Shaping a nanobody against a heavy-metal cation transporting ATPase

A surface that mixes oily and charged side chains poses two problems at once: a binder must shield the oily groups from water while leaving each charge either solvated or paired. The site considered here, a helix with neighbouring strand and loop residues, is such a surface. It belongs to a heavy-metal cation transporting ATPase from Bacillaceae, and the sequence may represent just one domain.

Target sequence: MKEMTIFIKEATSEQPVQTLETILMKMDGIERALVDIEDGEVKITYNENQLSQEQIFLRIKQSGMHPSDGGQ

Starting nanobody: QVQLVESGGGLVQAGGSLRLSCAASGSISSLDVLGWYRQAPGKQRELVAVILHGVYTDYADSVEGRSTISSDNAKNTVYLQLSSLKPEDTAVYYCNAEKFRGGTFIVDEEYWGQGTQVTVSS

Here is the predicted structure of the unmutated complex.
């Protein structure tokens, strides 16, 4: 298991966070995602033998969410 | 600081093909994410295609199977090949680039081009 950290612009309110969690938890190899709603930080625990960080990043971007530096 | 300039747009018949180019003022090998977005009149800008680290690609459902994104580090250029064009592909196409904070997937810098118009006639 590995952890990746990503900031997501939309992950600062309840409904976008629920959408993000649904998207991630459907992916084979995701164990959990922890969202800090104050700055949109998302810590994703995943099985590195099933899923790469790049695949996770692209899936989030394809969903219409915007990875950011958290300095919104 | 990177500047992006799109070219290759224009008027094309439905069913035709077009290659869009995006020239960068700096090295694209130092950028992590390169992509193409489009915006039709009265609509929000939408992702068309993206390439991460020159290898990992993804496409919007609306263009999957008829588009290819690629990059050429030697020419500092990103390409979008579109085929089987439809009138609904009519939009301004924008090049986008993102750079991660070292060792992370946190977007630290983002760059946009000015856009190139693609018009598909029936």
């Amino acid at each position: 298991m590995k952890e990746m950290t990503i900031f997501i612009k939309e992950a600062t309110s309840e409904q976008p966070v629920q959408t993000l969690e649904t998207i991630l938890m459907k992916m084979d190899g995701i164990e959990r995602a922890l969202v800090d709603i104050e700055d949109g930080e998302v810590k994703i625990t995943y099985n590195e033998n099933q899923l790469s960080q790049e695949q996770i990043f692209l899936r989030i971007k394809q969903s219409g969410m915007h990875p950011s530096d958290g300095g919104q | 600081q990177v500047q992006l300039v799109e070219s290759g747009g224009g008027l094309v018949q439905a069913g035709g093909s077009l290659r869009l180019s995006c020239a960068a003022s700096g090295s694209i090998s130092s950028l992590d994410v390169l992509g193409w977005y489009r915006q039709a009149p009265g609509k929000q800008r939408e992702l068309v295609a993206v390439i991460l680290h020159g290898v990992y690609t993804d496409y919007a459902d609306s263009v999957e199977g008829r588009s290819t994104i690629s990059s050429d580090n030697a020419k500092n250029t990103v390409y979008l090949q579109l085929s089987s064009l439809k009138p609904e592909d009519t939009a301004v196409y924008y090049c986008n680039a993102e750079k991660f904070r070292g060792g992370t997937f946190i977007v630290d810098e983002e760059y946009w081009g000015q856009g190139t118009q693609v018009t598909v006639s029936s």

Every structure and binding outcome here is computed, and none is measured in an experiment. Each variant is built on the best design so far, the incumbent, and compared with it. Substitutions are always in the nanobody, whose binding loops are CDR1, CDR2 and CDR3.

The starting design has no reliable placement on the target, so its residues have no assignable contacts. What happens when E98Q removes a negative charge from CDR3? The variant comes out behind in the prediction. It too lacks a dependable pose, so contacts cannot explain the loss.

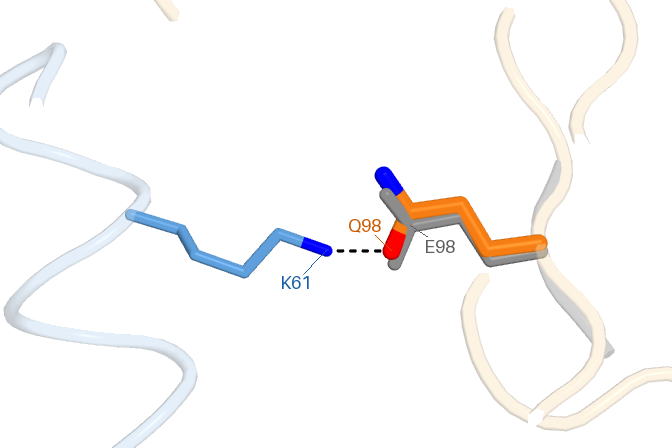
E98Q is shown near target Lys61 with the old binder laid onto the new pose, the old side chain gray, the new one orange and the target blue. Here and below, any dashes link polar atoms that lie close in one sampled model; the text goes by what most predictions agree on, which may be fewer bonds.

Does L52A, which trims a CDR2 leucine to a methyl group, help? Predicted binding is reduced. The pose stays uncertain, and lost hydrophobic surface is only a possible cause.

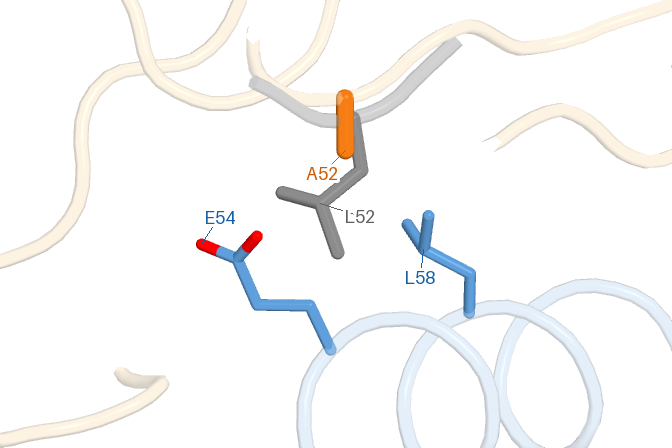
L52A is overlaid near target Glu54 and Leu58.

How about F105N, trading an aromatic ring in CDR3 for a small polar amide? It is disfavored by the calculation. No trustworthy interface emerges, though the result hints that the ring is useful.

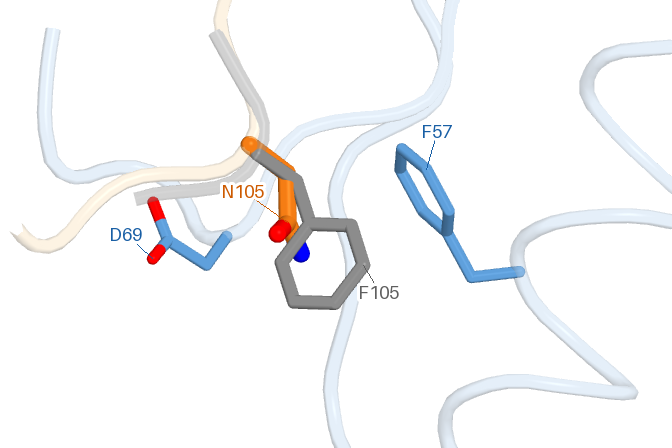
F105N is overlaid near target Phe57 and Asp69.

Next door, what does I106S do by replacing a branched hydrocarbon with a small hydroxyl side chain? It underperforms in silico, again without a settled pose. This stretch of CDR3 may need to be nonpolar.

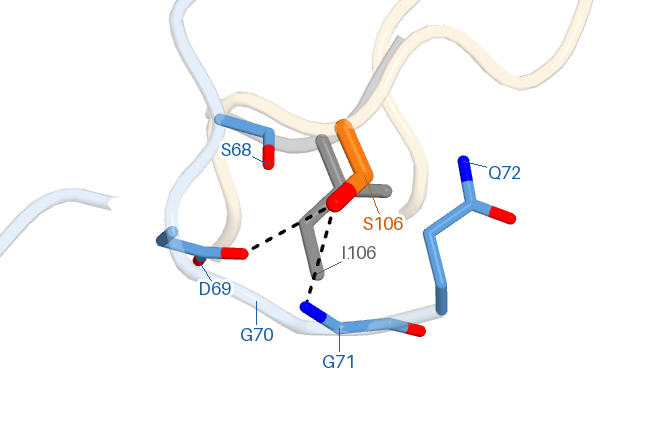
I106S is overlaid near target Ser68 through Gln72.

Suppose D58T in CDR2 joins E98I and F100V in CDR3, removing two acids and a ring: how does the design fare? The combination is predicted to diminish binding. Its placement is unresolved, and no single substitution can be blamed.

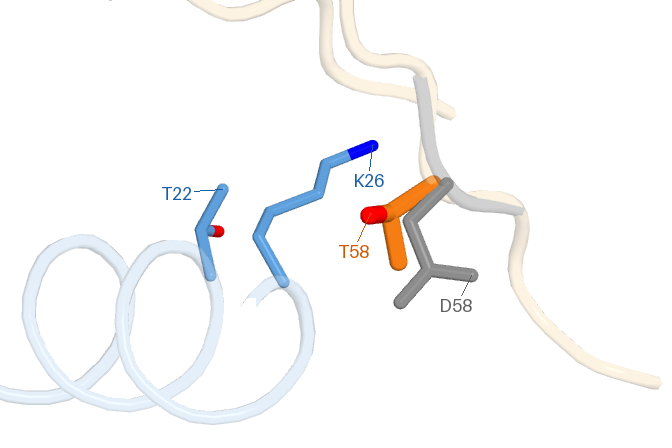
D58T is overlaid near target Thr22 and Lys26.

Would V33K, putting a long, positively charged side chain into CDR1, suit the target? This variant comes out behind in the prediction, with no reliable contacts to say why. The starting design remains the incumbent.

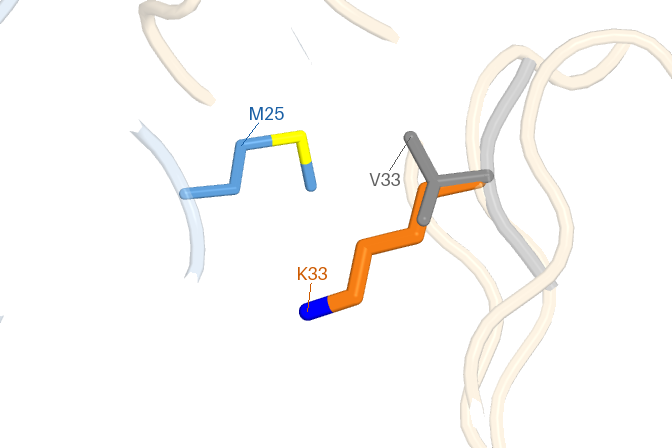
V33K is overlaid near target Met25.

What follows from F100M, which swaps a rigid CDR3 ring for a flexible but still nonpolar chain? Predicted binding is greatly improved, and this variant becomes the incumbent. A well-defined pose appears, with Met100 against target Phe57. Methionine may fit better there, or losing the ring may simply let the loop settle. The earlier valine also removed the ring, but its companion substitutions could have masked any benefit.

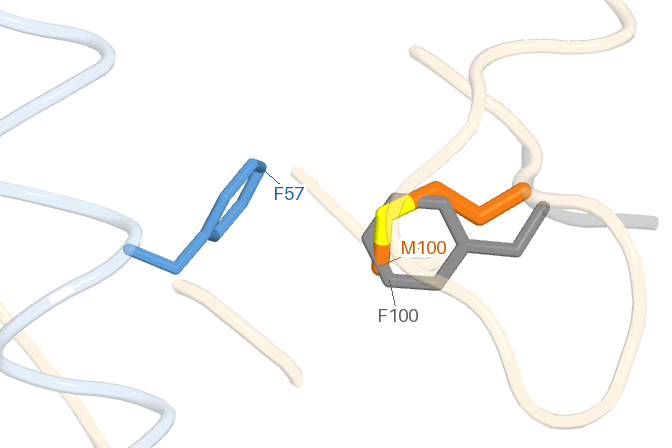
F100M is overlaid near target Phe57.

In this pose, binder Val33 rests on target Lys61, binder Thr57 grazes Leu58, and binder Phe105 nestles among Met4, Gln53, Phe57 and Pro67. What do V33S, T57L and F105Y do together? They are strongly disfavored by the calculation. Ser33 hardly reaches target Lys61, Leu57 finds no lasting partner, and Tyr105 leaves target Pro67 while hydrogen bonding to Glu54. Some contacts form elsewhere, but two salt bridges vanish, from binder Asp58 to target Arg59 and from binder Arg101 to target Asp69. The new interactions apparently fail to repay those losses.

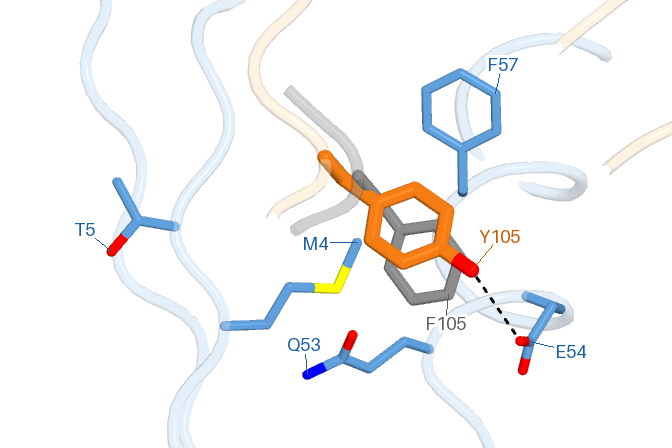
F105Y is overlaid near target Met4, Thr5, Gln53, Glu54 and Phe57.

Tyr59 in CDR2 makes a backbone hydrogen bond to target Gln62, so does changing its side chain with Y59V matter? The variant falls far behind in the prediction. The hydrogen bond survives, yet binder Val50 loses target Lys61 and binder Phe105 loses Pro67. The tyrosine may support the nanobody's own shape, which would let it influence packing some distance away.

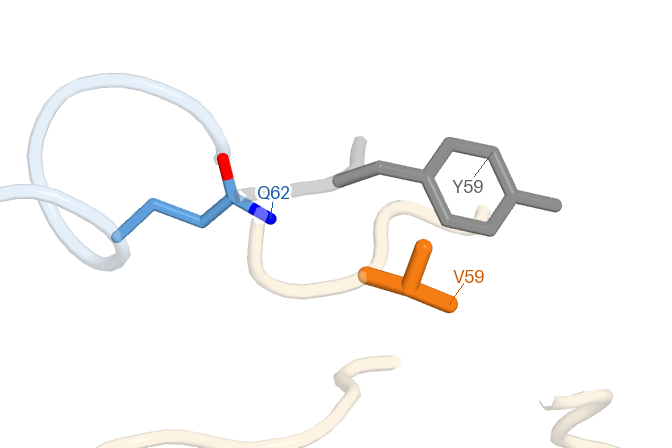
Y59V is shown with target Gln62.

Can F105Q put a polar amide where the binder's ring meets target Met4, Gln53, Phe57 and Pro67? Predicted binding is sharply reduced, and the nanobody no longer has a definite placement. Like asparagine before it, glutamine probably makes a poor cover for this largely nonpolar patch, since burying an amide costs hydrogen bonds to water.

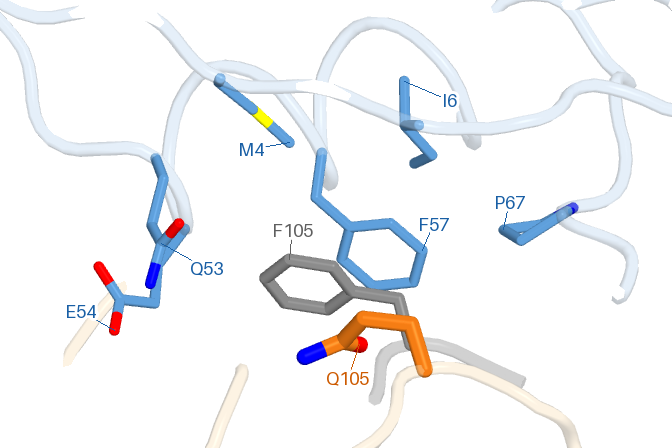
F105Q is laid onto the earlier pose near target Met4, Ile6, Gln53, Glu54, Phe57 and Pro67.

What about D58F, F105Y and I106V at once? Binder Asp58 lies against target Leu58 and pairs with Arg59, Phe105 covers the patch just described, and binder Ile106 runs along target Pro67, Ser68 and Asp69. The trio underperforms badly in silico, and the pose becomes uncertain. Phenylalanine cannot form the salt bridge, but the added hydroxyl at 105 or the shorter chain at 106 could also contribute.

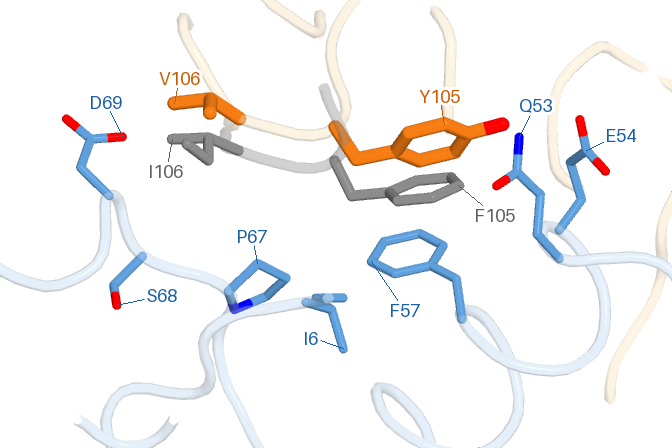
F105Y and I106V are laid onto the earlier pose near target residues including Phe57, Pro67, Ser68 and Asp69.

With Met100 present and Ile106 lying along that target loop, how does I106S fare on this incumbent? It is predicted to diminish binding greatly. Serine only brushes target Ser68 and Asp69. Binder Arg101 loses its salt bridge, Phe105 comes off target Pro67 and Val50 comes off target Lys61, although Asp58 gains contact with target Gln62. The bulk of isoleucine seems to hold CDR3 in position, which fits the earlier result with serine.

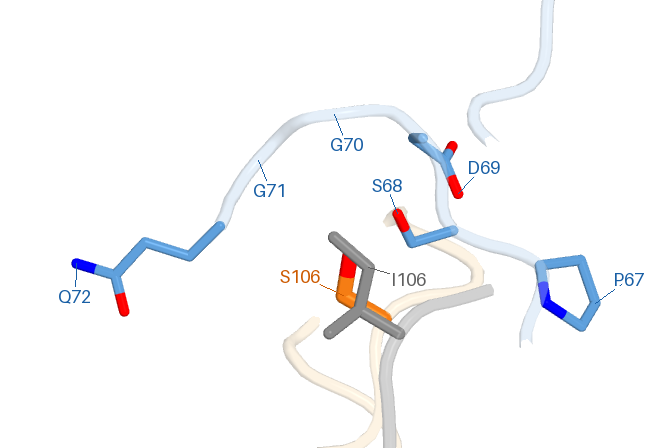
I106S is shown with target Pro67 through Gln72.

F105L keeps a hydrophobic side chain where the ring touches target Met4, Gln53, Phe57 and Pro67, so what does this milder exchange do? It is heavily disfavored by the calculation, and no dependable pose remains. Being oily is apparently insufficient: the patch seems to need the reach and flat face of phenylalanine.

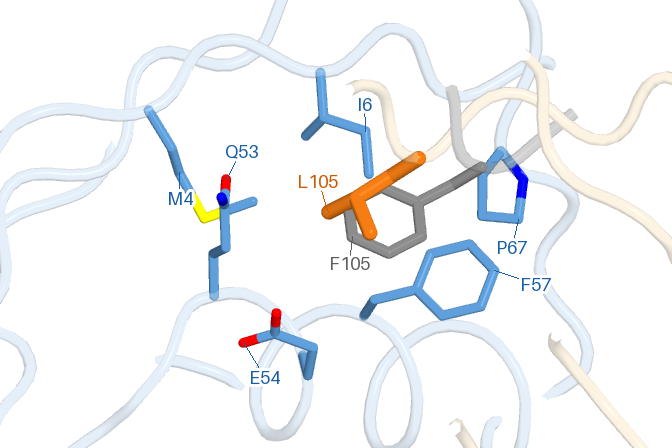
F105L is shown with target Met4, Ile6, Gln53, Glu54, Phe57 and Pro67.

Gly103 in CDR3 makes no persistent contact with the target, so what comes of G103N? The variant comes out ahead in the prediction, and the incumbent now carries both Met100 and Asn103. Asparagine has no regular partner on the target either, so direct contact does not explain the gain. Replacing a flexible glycine may steady the loop that presents Phe105 and Ile106.

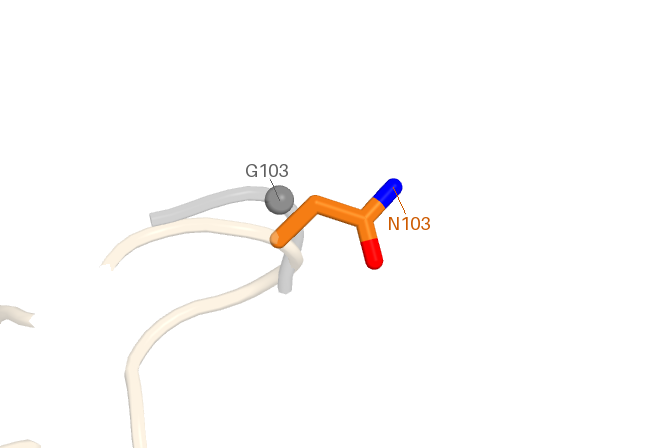
G103N is shown with no target residue close enough to draw.

Binder Tyr56 leans on target Glu54, Asp58 still meets target Leu58 and Arg59, and the target patch under Phe105 now includes Ile6 and Glu54. How do Y56R, D58E and F105Y perform together? Predicted binding is much reduced. Arg56 forms a salt bridge with target Glu54, but Glu58, despite keeping the charge, loses the bridge to target Arg59. Tyr105 misses target Ile6 and Pro67, and binder Arg101 parts from Asp69. Each variant with Tyr105 has fared poorly, suggesting that its hydroxyl displaces the ring, though none tests it alone.

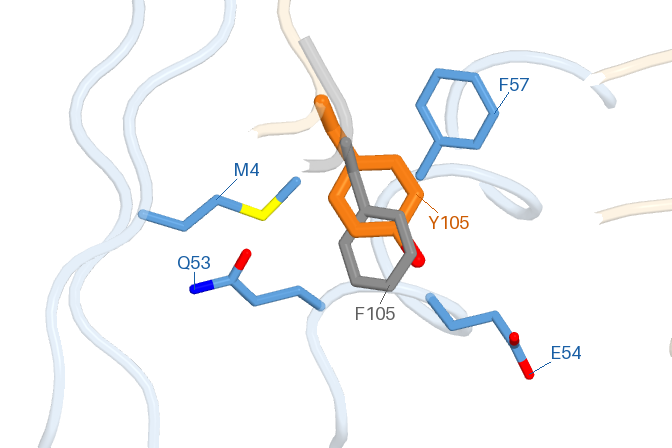
F105Y is overlaid near target Met4, Gln53, Glu54 and Phe57.

What if D58Y by itself replaces the acid that touches target Leu58 and pairs with Arg59? The variant underperforms by a wide margin in silico. Tyr58 lies against target Gln62 instead. CDR3 picks up contacts, including a backbone hydrogen bond from Val107 to target Ser68, but binder Val33, Leu47 and Val50 lose their hold on target Lys61, Gln62 and Leu58, respectively. Together with the glutamate variant, this suggests that both the charge and the short length of aspartate help align the binder on the helix.

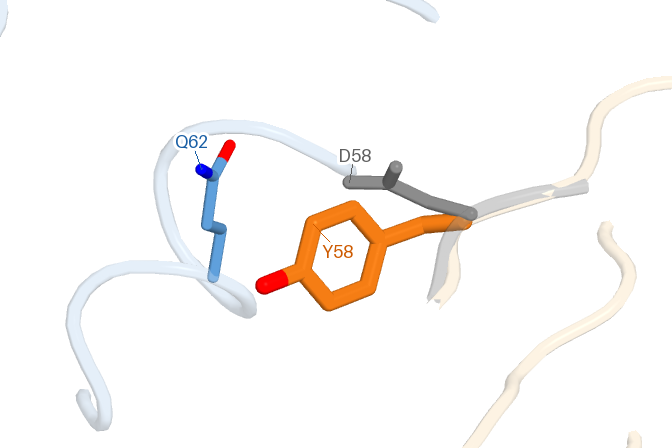
D58Y is overlaid near target Gln62.

Binder Leu52 sits against target Glu54, Phe57 and Leu58, while binder His53 has no consistent partner and Met100 now only skims Phe57. What is the effect of L52W, H53R and M100V? The combination is predicted to boost binding and becomes the incumbent. Trp52 meets the same residues as leucine did, and neither Arg53 nor Val100 keeps a contact with the target. Nearby, binder Tyr56 adds target Ser52 and Gln55, and binder Asp58 now presses against Arg59 as well as pairing with it. The broad indole ring may cover the helix more fully, consistent with the loss on trimming to alanine, but the three substitutions cannot be separated.

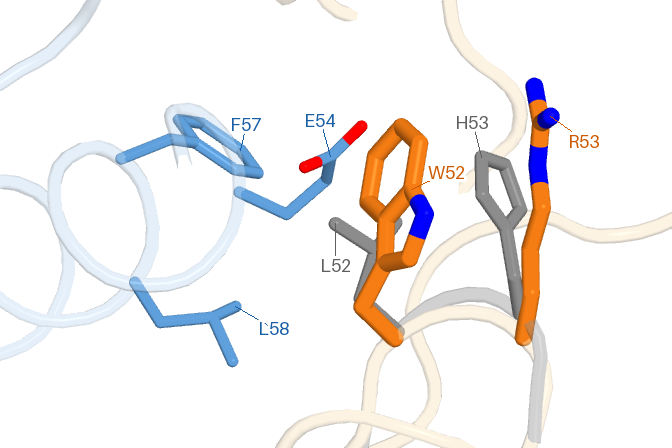
L52W and H53R are shown with target Glu54, Phe57 and Leu58.

This variant is the best overall. It differs from the start by L52W, H53R, F100V and G103N, comes out far ahead of it in the prediction, and has a confidently modelled interface.

Final nanobody: QVQLVESGGGLVQAGGSLRLSCAASGSISSLDVLGWYRQAPGKQRELVAVIWRGVYTDYADSVEGRSTISSDNAKNTVYLQLSSLKPEDTAVYYCNAEKVRGNTFIVDEEYWGQGTQVTVSS

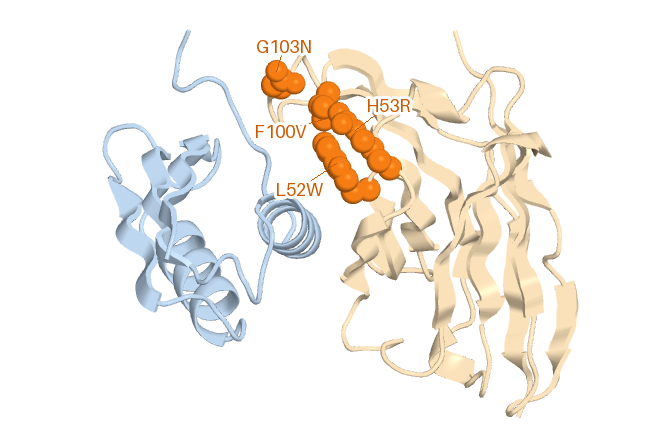
The whole final complex is shown with the target pale blue, the binder pale orange and the side chains that differ from the start as orange spheres.

What, then, does this target want? The predictions favor a hydrophobic core with paired charges around it. In CDR3, that means phenylalanine at 105 over target Met4, Ile6, Phe57 and Pro67, and isoleucine at 106 along the target loop from Pro67 to Asp69. On the helix, it means a large hydrophobic side chain at binder position 52, accompanied by binder Val33, Leu47, Val50 and Tyr56. The modelled salt bridges join binder Asp58 to target Arg59, binder Glu98 to target Lys61, and binder Arg101 to target Asp69.

In supporting roles, the calculation favors tyrosine at binder position 59, asparagine over glycine at 103, and methionine over phenylalanine at 100, where valine also serves in the final combination. It argues against polar or smaller side chains at 105 and 106, trimming position 52, placing lysine at 33, and giving up the acids at 58 and 98. Variants that gain a hydrogen bond or salt bridge while losing established packing and charge pairs are consistently predicted to bind less well.